How does a small helical protein grip a surface where nonpolar patches are interspersed with histidines, charged side chains and exposed backbone? This site on bacterial 6-carboxy-5,6,7,8-tetrahydropterin synthase poses that problem to an 80-residue minibinder. All structures and binding outcomes here are computed predictions, not measurements.

Target sequence: MFEICVESHFCAAHRLNNYLGACENLHGHNFKVEVVVRCKKLNQIYIGIDFKELKKYLKEILSTLDHRYLNEIDYFSKTNPTSEMIAKYIFETLKPRIKDCMLYSVSVYETPTSKVTYTED

Starting binder: GFFSEEEDDRRARARGGGYPEEEIDPLIEVLVSMAERARENGDERDKRNLRRFIRLLMEDLGGNERARRRIERIVERYLQ

Predicted structure:
Amino acid sequence: MFEICVESHFCAAHRLNNYLGACENLHGHNFKVEVVVRCKKLNQIYIGIDFKELKKYLKEILSTLDHRYLNEIDYFSKTNPTSEMIAKYIFETLKPRIKDCMLYSVSVYETPTSKVTYTED
Amino acid sequence: GFFSEEEDDRRARARGGGYPEEEIDPLIEVLVSMAERARENGDERDKRNLRRFIRLLMEDLGGNERARRRIERIVERYLQ
């Protein structure tokens, strides 16, 4: 089993409900996103998945979040654009793009020291 | 040592508006992008969303004079 990791980032604003009982405030972050794919099989040149291809898929998904006010995006408008929901969104959207390997996890760093990791297994 | 901690506290208080400085630049970048989209598309939904976001920014960041001036300059540039 091989683990292949790529990362990218995006900039966004969001507002959360019920933040410690205080009034909801705007927050802006440069989010870092890490993706882990697990591959059992390698191709004829012994690669599980191409880093450039995986990062391209990730960047395409992140471009739909980048420089946006996330509360206006339909996926988040009925819930909360928390780091948990952002990680889940990216995972669910990326999963159909991953062939011959398994999408293992998506990690979203809201700050350099705070992250959420979403997995399904 | 200890004076460094007091300098950090003064810097945090000097931010104004109650926001960490590292959040101000991302918020301004989002504002610029929203303003560009509203201008390019001319869509009434994008314009309403932009006006709402500007109001939220001024409510939350209006006490930080530097952030306020940056927001006002962007609004003036894109709403002329």
């Amino acid at each position: 089993m091989f683990e292949i990791c790529v990362e990218s980032h995006f900039c966004a604003a969001h507002r959360l409900n019920n933040y410690l009982g205080a009034c909801e405030n705007l927050h802006g972050h440069n989010f870092k996103v890490e993706v882990v794919v697990r591959c059992k099989k390698l191709n004829q040149i012994y690669i599980g998945i191409d880093f450039k291809e995986l990062k391209k898929y990730l960047k395409e998904i992140l471009s739909t979040l980048d420089h946006r006010y996330l509360n206006e995006i339909d996926y988040f408008s009925k819930t909360n654009p928390t780091s948990e929901m952002i990680a889940k969104y990216i995972f669910e959207t990326l999963k159909p793009r991953i062939k011959d390997c398994m999408l293992y996890s998506v990690s979203v760093y809201e700050t350099p020291t705070s992250k959420v990791t979403y997995t399904e297994d | 040592g200890f004076f460094s901690e007091e300098e950090d506290d003064r810097r945090a208080r000097a931010r104004g508006g109650g926001y960490p400085e590292e959040e101000i630049d991302p918020l301004i970048e989002v504002l610029v992008s929203m303003a560009e989209r509203a201008r390019e598309n001319g869509d009434e939904r994008d314009k309403r969303n932009l006006r709402r976001f500007i109001r939220l920014l001024m409510e939350d960041l209006g006490g930080n004079e530097r952030a306020r001036r940056r927001i006002e300059r962007i609004v003036e540039r894109y709403l002329q």

Each mutant is compared with the parent sequence, the best design so far. Substitutions are always in the binder, and target residues are identified as such.

We begin with P26L+V30H+L57Y. Pro26 rests on target Gly28 and His29, Val30 on target Ala12, Ala13 and His67 through Tyr69, and Leu57 on target Leu26. Predicted recognition is far poorer than in the parent sequence. The binder docks differently, with His30 hydrogen-bonding to target His29 and Asn30, perhaps because a polar ring fits badly against the alanines.

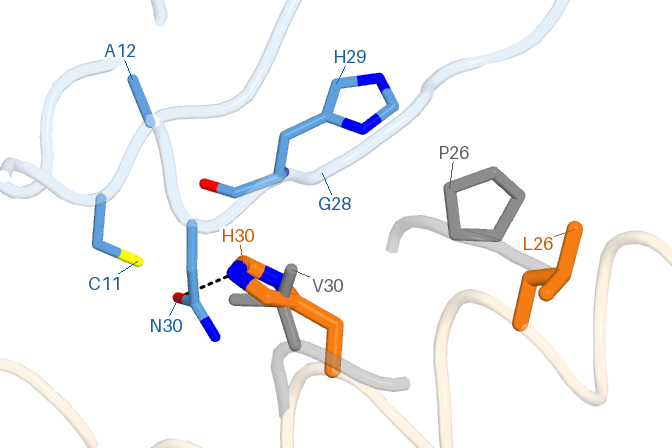
V30H and P26L near target Cys11, His29 and Asn30, with the old binder overlaid on the new pose (old side chains gray, new orange, target blue). Each close-up shows one of several predicted models, with close polar atoms joined by dashes; the text follows the consensus of the predictions, so the two can differ.

E23L+P26K+S33A+R45T alters Pro26, Glu23 (hydrogen-bonded to target His27 and Gly28), Ser33 (against target His67) and Arg45 (grazing target Glu72 and Asp74). It is expected to weaken binding. The binder shifts, and Lys26 gains a hydrogen bond to target Asn30, which may not repay the bonds lost with Glu23.

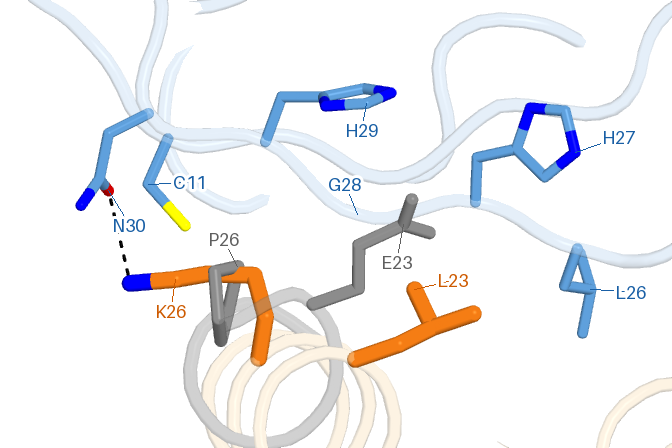
E23L and P26K beside target His27 through Asn30.

P26K+F53Y+L57H+D60E changes Pro26 and three residues around target Leu26, including Asp60, which hydrogen-bonds to its backbone. The binder's modelled hold is much weaker. No reliable placement emerges, so contacts cannot explain the loss.

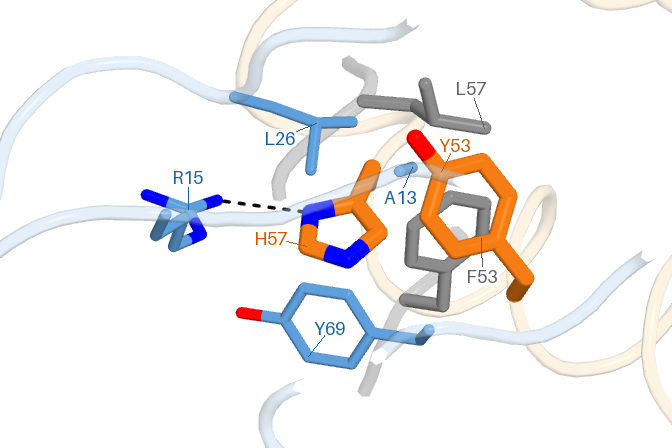
F53Y and L57H with target Ala13, Arg15, Leu26 and Tyr69.

P26L+V30I+D46E revisits Pro26 and Val30, which lie against the target's strands, and changes the noncontacting Asp46. Predicted recognition is improved over the parent sequence. Binder Leu26 and Ile30 both reach target Cys11, and the leucine adds target Asn30. Larger aliphatic groups plausibly fill this surface better, though no substitution is isolated. This mutant becomes the parent sequence.

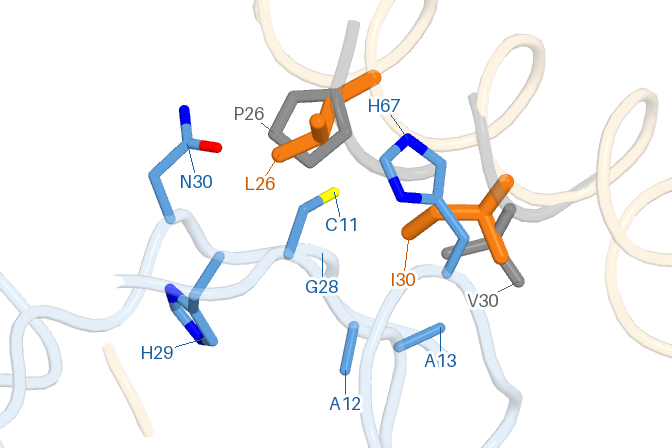
V30I and P26L with target Cys11 through Ala13, His29 and His67.

E23Y+L26T+R45K replaces the hydrogen-bonding Glu23, the newly placed leucine, and Arg45, now salt-bridged to target Asp74. It is expected to weaken binding greatly. Tyr23 only grazes the target, Thr26 retains just target Gly28, and the bridge disappears. Lost packing and hydrogen bonds probably compound each other.

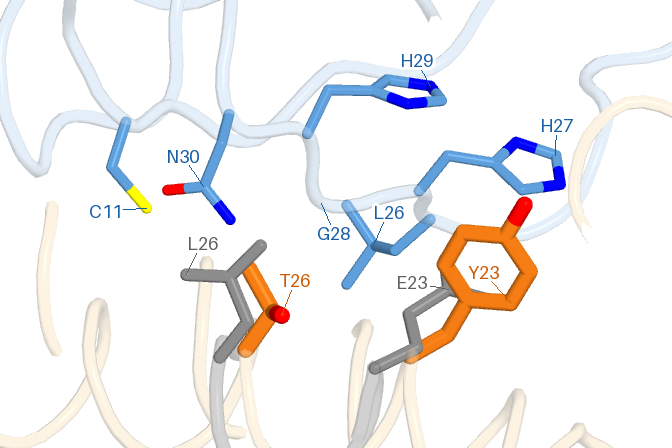
L26T and E23Y near target Cys11 and His27 through Asn30.

In Y19W+R45F+R52S+L56P, the outgoing Tyr19 and Leu56 touch target Leu26, Arg45 pairs with target Asp74, and Arg52 brushes target Glu72. The computed hold is much weaker. Trp19 lacks tyrosine's bond to the target backbone, and the binder shifts. Proline, having no amide hydrogen, may disrupt the third helix.

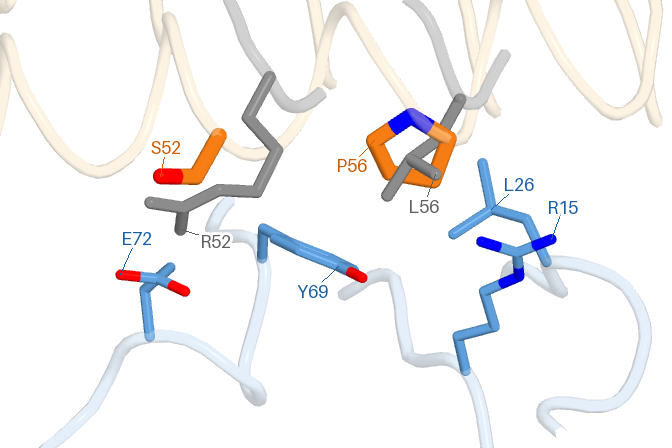
L56P and R52S with target Arg15, Leu26, Tyr69 and Glu72.

L27F+E29L+F53Y+L57M alters Leu27 on target Gly28, Glu29 hydrogen-bonded to target His67, and Phe53 and Leu57 on target Leu26. Predicted recognition is far poorer than in the parent sequence. The binder finds no dependable position; crowding at 27, a lost hydrogen bond or a buried hydroxyl at 53 are possible causes.

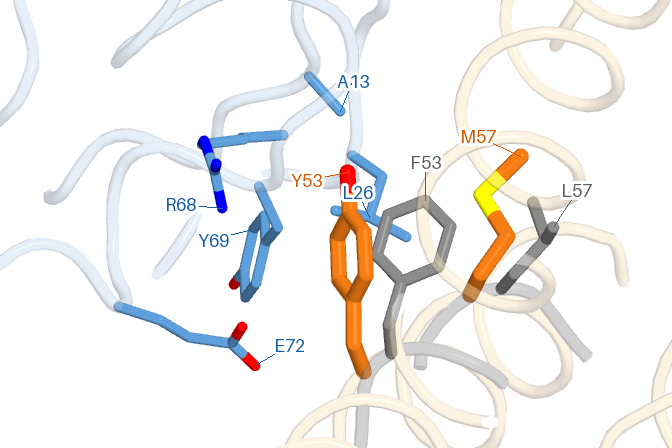
F53Y and L57M overlaid on the earlier pose, near target Ala13, Leu26 and Tyr69.

E23L+I30T+R37I replaces Ile30 on the target's alanines, along with Glu23 and Arg37, which bond to the target backbone at Gly28 and His67. It is expected to weaken binding sharply. The placement is uncertain, but threonine's hydroxyl may be unwelcome on that nonpolar patch.

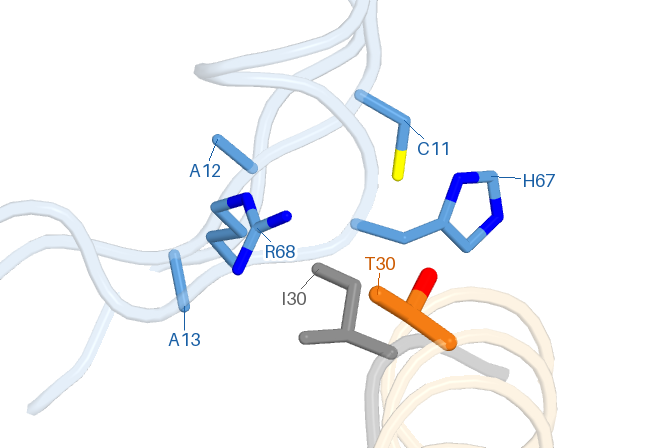
I30T overlaid on the earlier pose, near target Cys11 through Ala13, His67 and Arg68.

F3L+Y19F+E29P+R37A changes the noncontacting Phe3 and residues hydrogen-bonded to target Leu26 and His67. The modelled hold is much weaker. Those bonds vanish, and binder Leu26 slips off target Cys11, His29 and Asn30, suggesting that proline distorts the second helix.

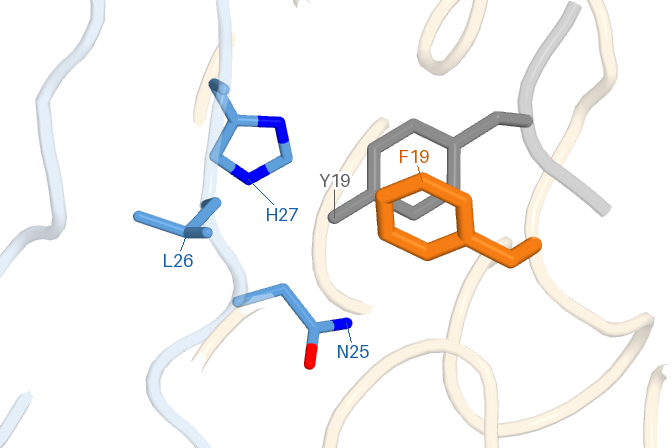
Y19F beside target Asn25, Leu26 and His27.

L27T+I30V+R37W+D60T alters residues touching target Gly28, Cys11, His67 and Asn25, respectively. Predicted recognition is far poorer than in the parent sequence. Thr27 bonds to the backbone of target Gly28 while Glu23 loses that bond, and Thr60 lacks aspartate's bond to target Leu26. This rearranged backbone pairing may be the cost.

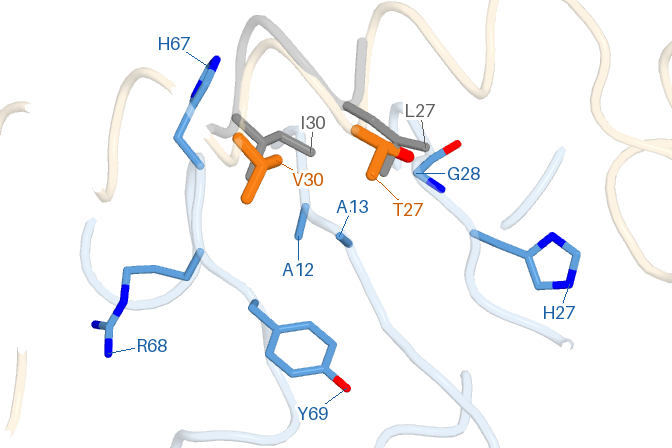
I30V and L27T near target Ala12, Ala13, Gly28 and His67.

Y19V+R37N+L56I+L57M replaces Arg37, on target His67 and Arg68, and three residues touching target Leu26. It is expected to leave binding about as is. Val19 and Asn37 lose contact, while Ile56 and Met57 preserve nonpolar packing. The bonds from Tyr19 and Arg37 thus appear dispensable here. The parent sequence stays.

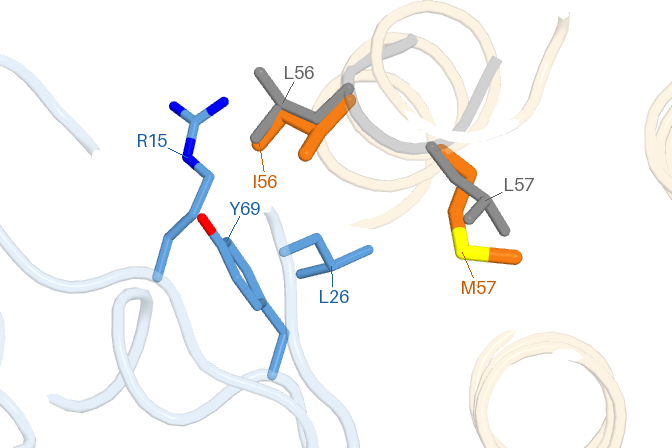
L56I and L57M with target Arg15, Leu26 and Tyr69.

F2S+L26Q+L27A+I30W changes Phe2, which brushes target Thr113, and the aliphatic cluster covering target Cys11 and Gly28. The computed hold is much weaker. No trustworthy arrangement results; tryptophan may be too bulky and glutamine too polar for this surface.

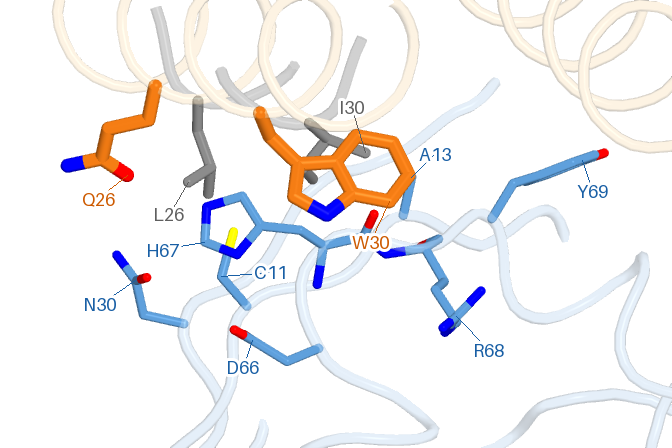
I30W and L26Q overlaid on the earlier pose, near target Cys11, Ala13, Asn30 and His67.

L27I+R37V+L57N alters contacts with target Gly28, His67 and Leu26, respectively. Predicted recognition is far poorer than in the parent sequence. Ile27 moves onto target Leu26, Val37 loses contact, and Leu56 leaves target Leu26 and Tyr69. Branching near the backbone at 27, or polarity at 57, may displace the helices.

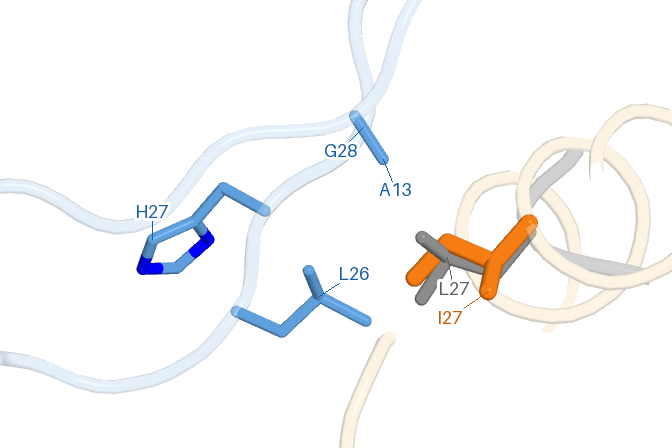
L27I with target Ala13 and Leu26 through Gly28.

R11Y+R45Y+F53M replaces the noncontacting Arg11, Arg45 on target Asp74, and Phe53 on target Ala13, Leu26 and Tyr69. It is expected to leave binding roughly as is, and is not retained. Met53 still covers target Leu26 and Tyr69, and Tyr11 reaches target Glu24, perhaps offsetting the lost salt bridge.

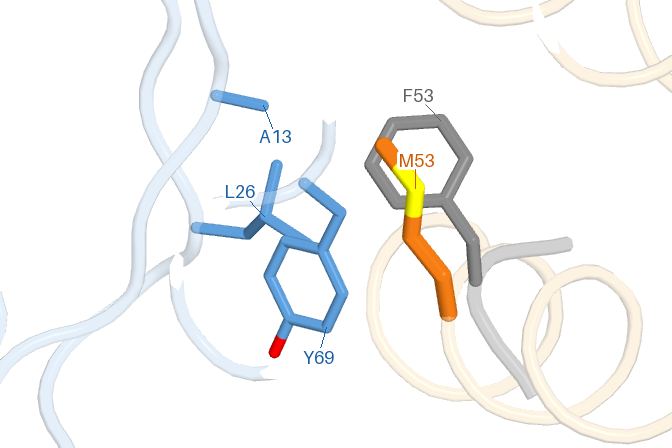
F53M with target Ala13, Leu26 and Tyr69.

E7Q+R11E+N49L+L56I changes two noncontacting residues, Asn49 on target Glu72, and Leu56 on target Leu26 and Tyr69. The modelled hold is essentially unchanged, so the parent sequence stays. Despite a shift, Leu49 and Ile56 keep those partners, which likely explains the tolerance.

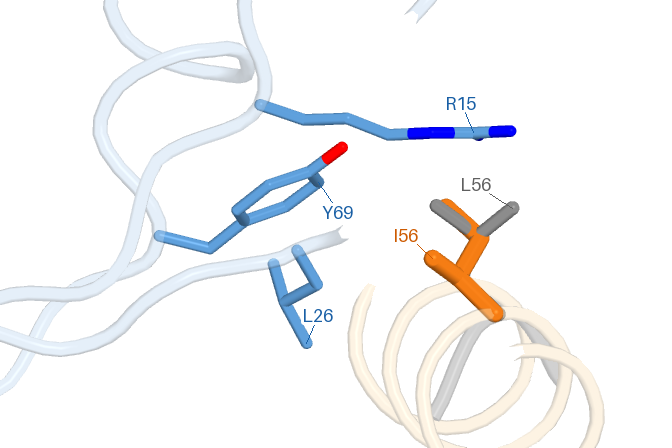
L56I with target Arg15, Leu26 and Tyr69.

In G16A+E21Q+L57A+E59R, only the outgoing Leu57 has a steady partner, target Leu26. Predicted recognition is improved over the parent sequence, and the mutant is kept. Ala57 scarcely reaches that leucine, but Leu27 and Asp60 now pack against it. Arg59 approaches the like-charged target Arg15, so contacts explain the gain poorly. Alanine at 16 may stabilize the first helix.

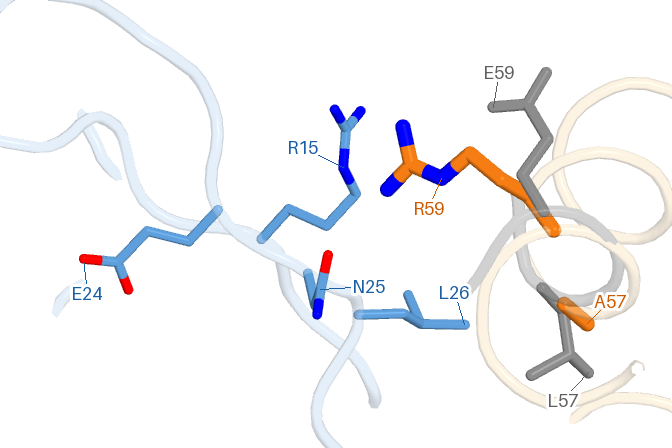
E59R and L57A near target Arg15 and Glu24 through Leu26.

The best design overall therefore combines P26L+V30I+D46E with G16A+E21Q+L57A+E59R.

Final binder: GFFSEEEDDRRARARAGGYPQEEIDLLIEILVSMAERARENGDEREKRNLRRFIRLAMRDLGGNERARRRIERIVERYLQ

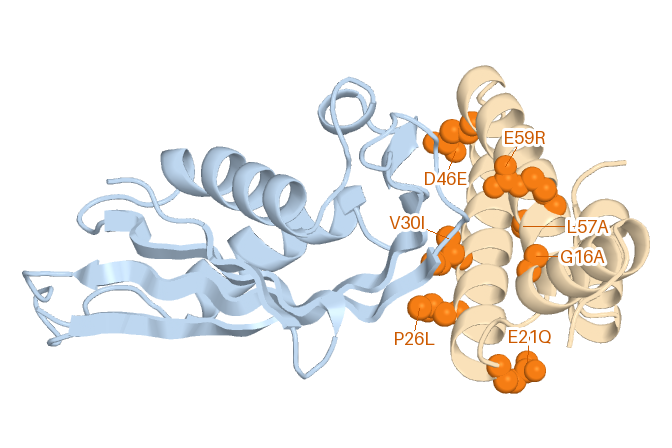
The final complex, with the target pale blue, the binder pale orange and substituted side chains as orange spheres.

What does this target want? Because substitutions come in groups, the answer is inferred. The predictions favor medium-sized aliphatic side chains on the binder's second helix: Leu26, Leu27 and Ile30, over target Cys11 through Ala13, Gly28 and His29. Around them, they favor carboxylates that hydrogen-bond: Glu23 to target His27 and Gly28, Glu29 to target His67, and Asp60 to the backbone of target Leu26. Near target Tyr69, nonpolar residues suit binder positions 53 (phenylalanine or methionine) and 56 (leucine or isoleucine).

Binder positions 19, 37 and 45 appear more forgiving, and 57 can be small. The predictions argue against polar or very bulky residues at 26 and 30, replacing Leu27, tyrosine at 53, and new prolines within the contacting helices.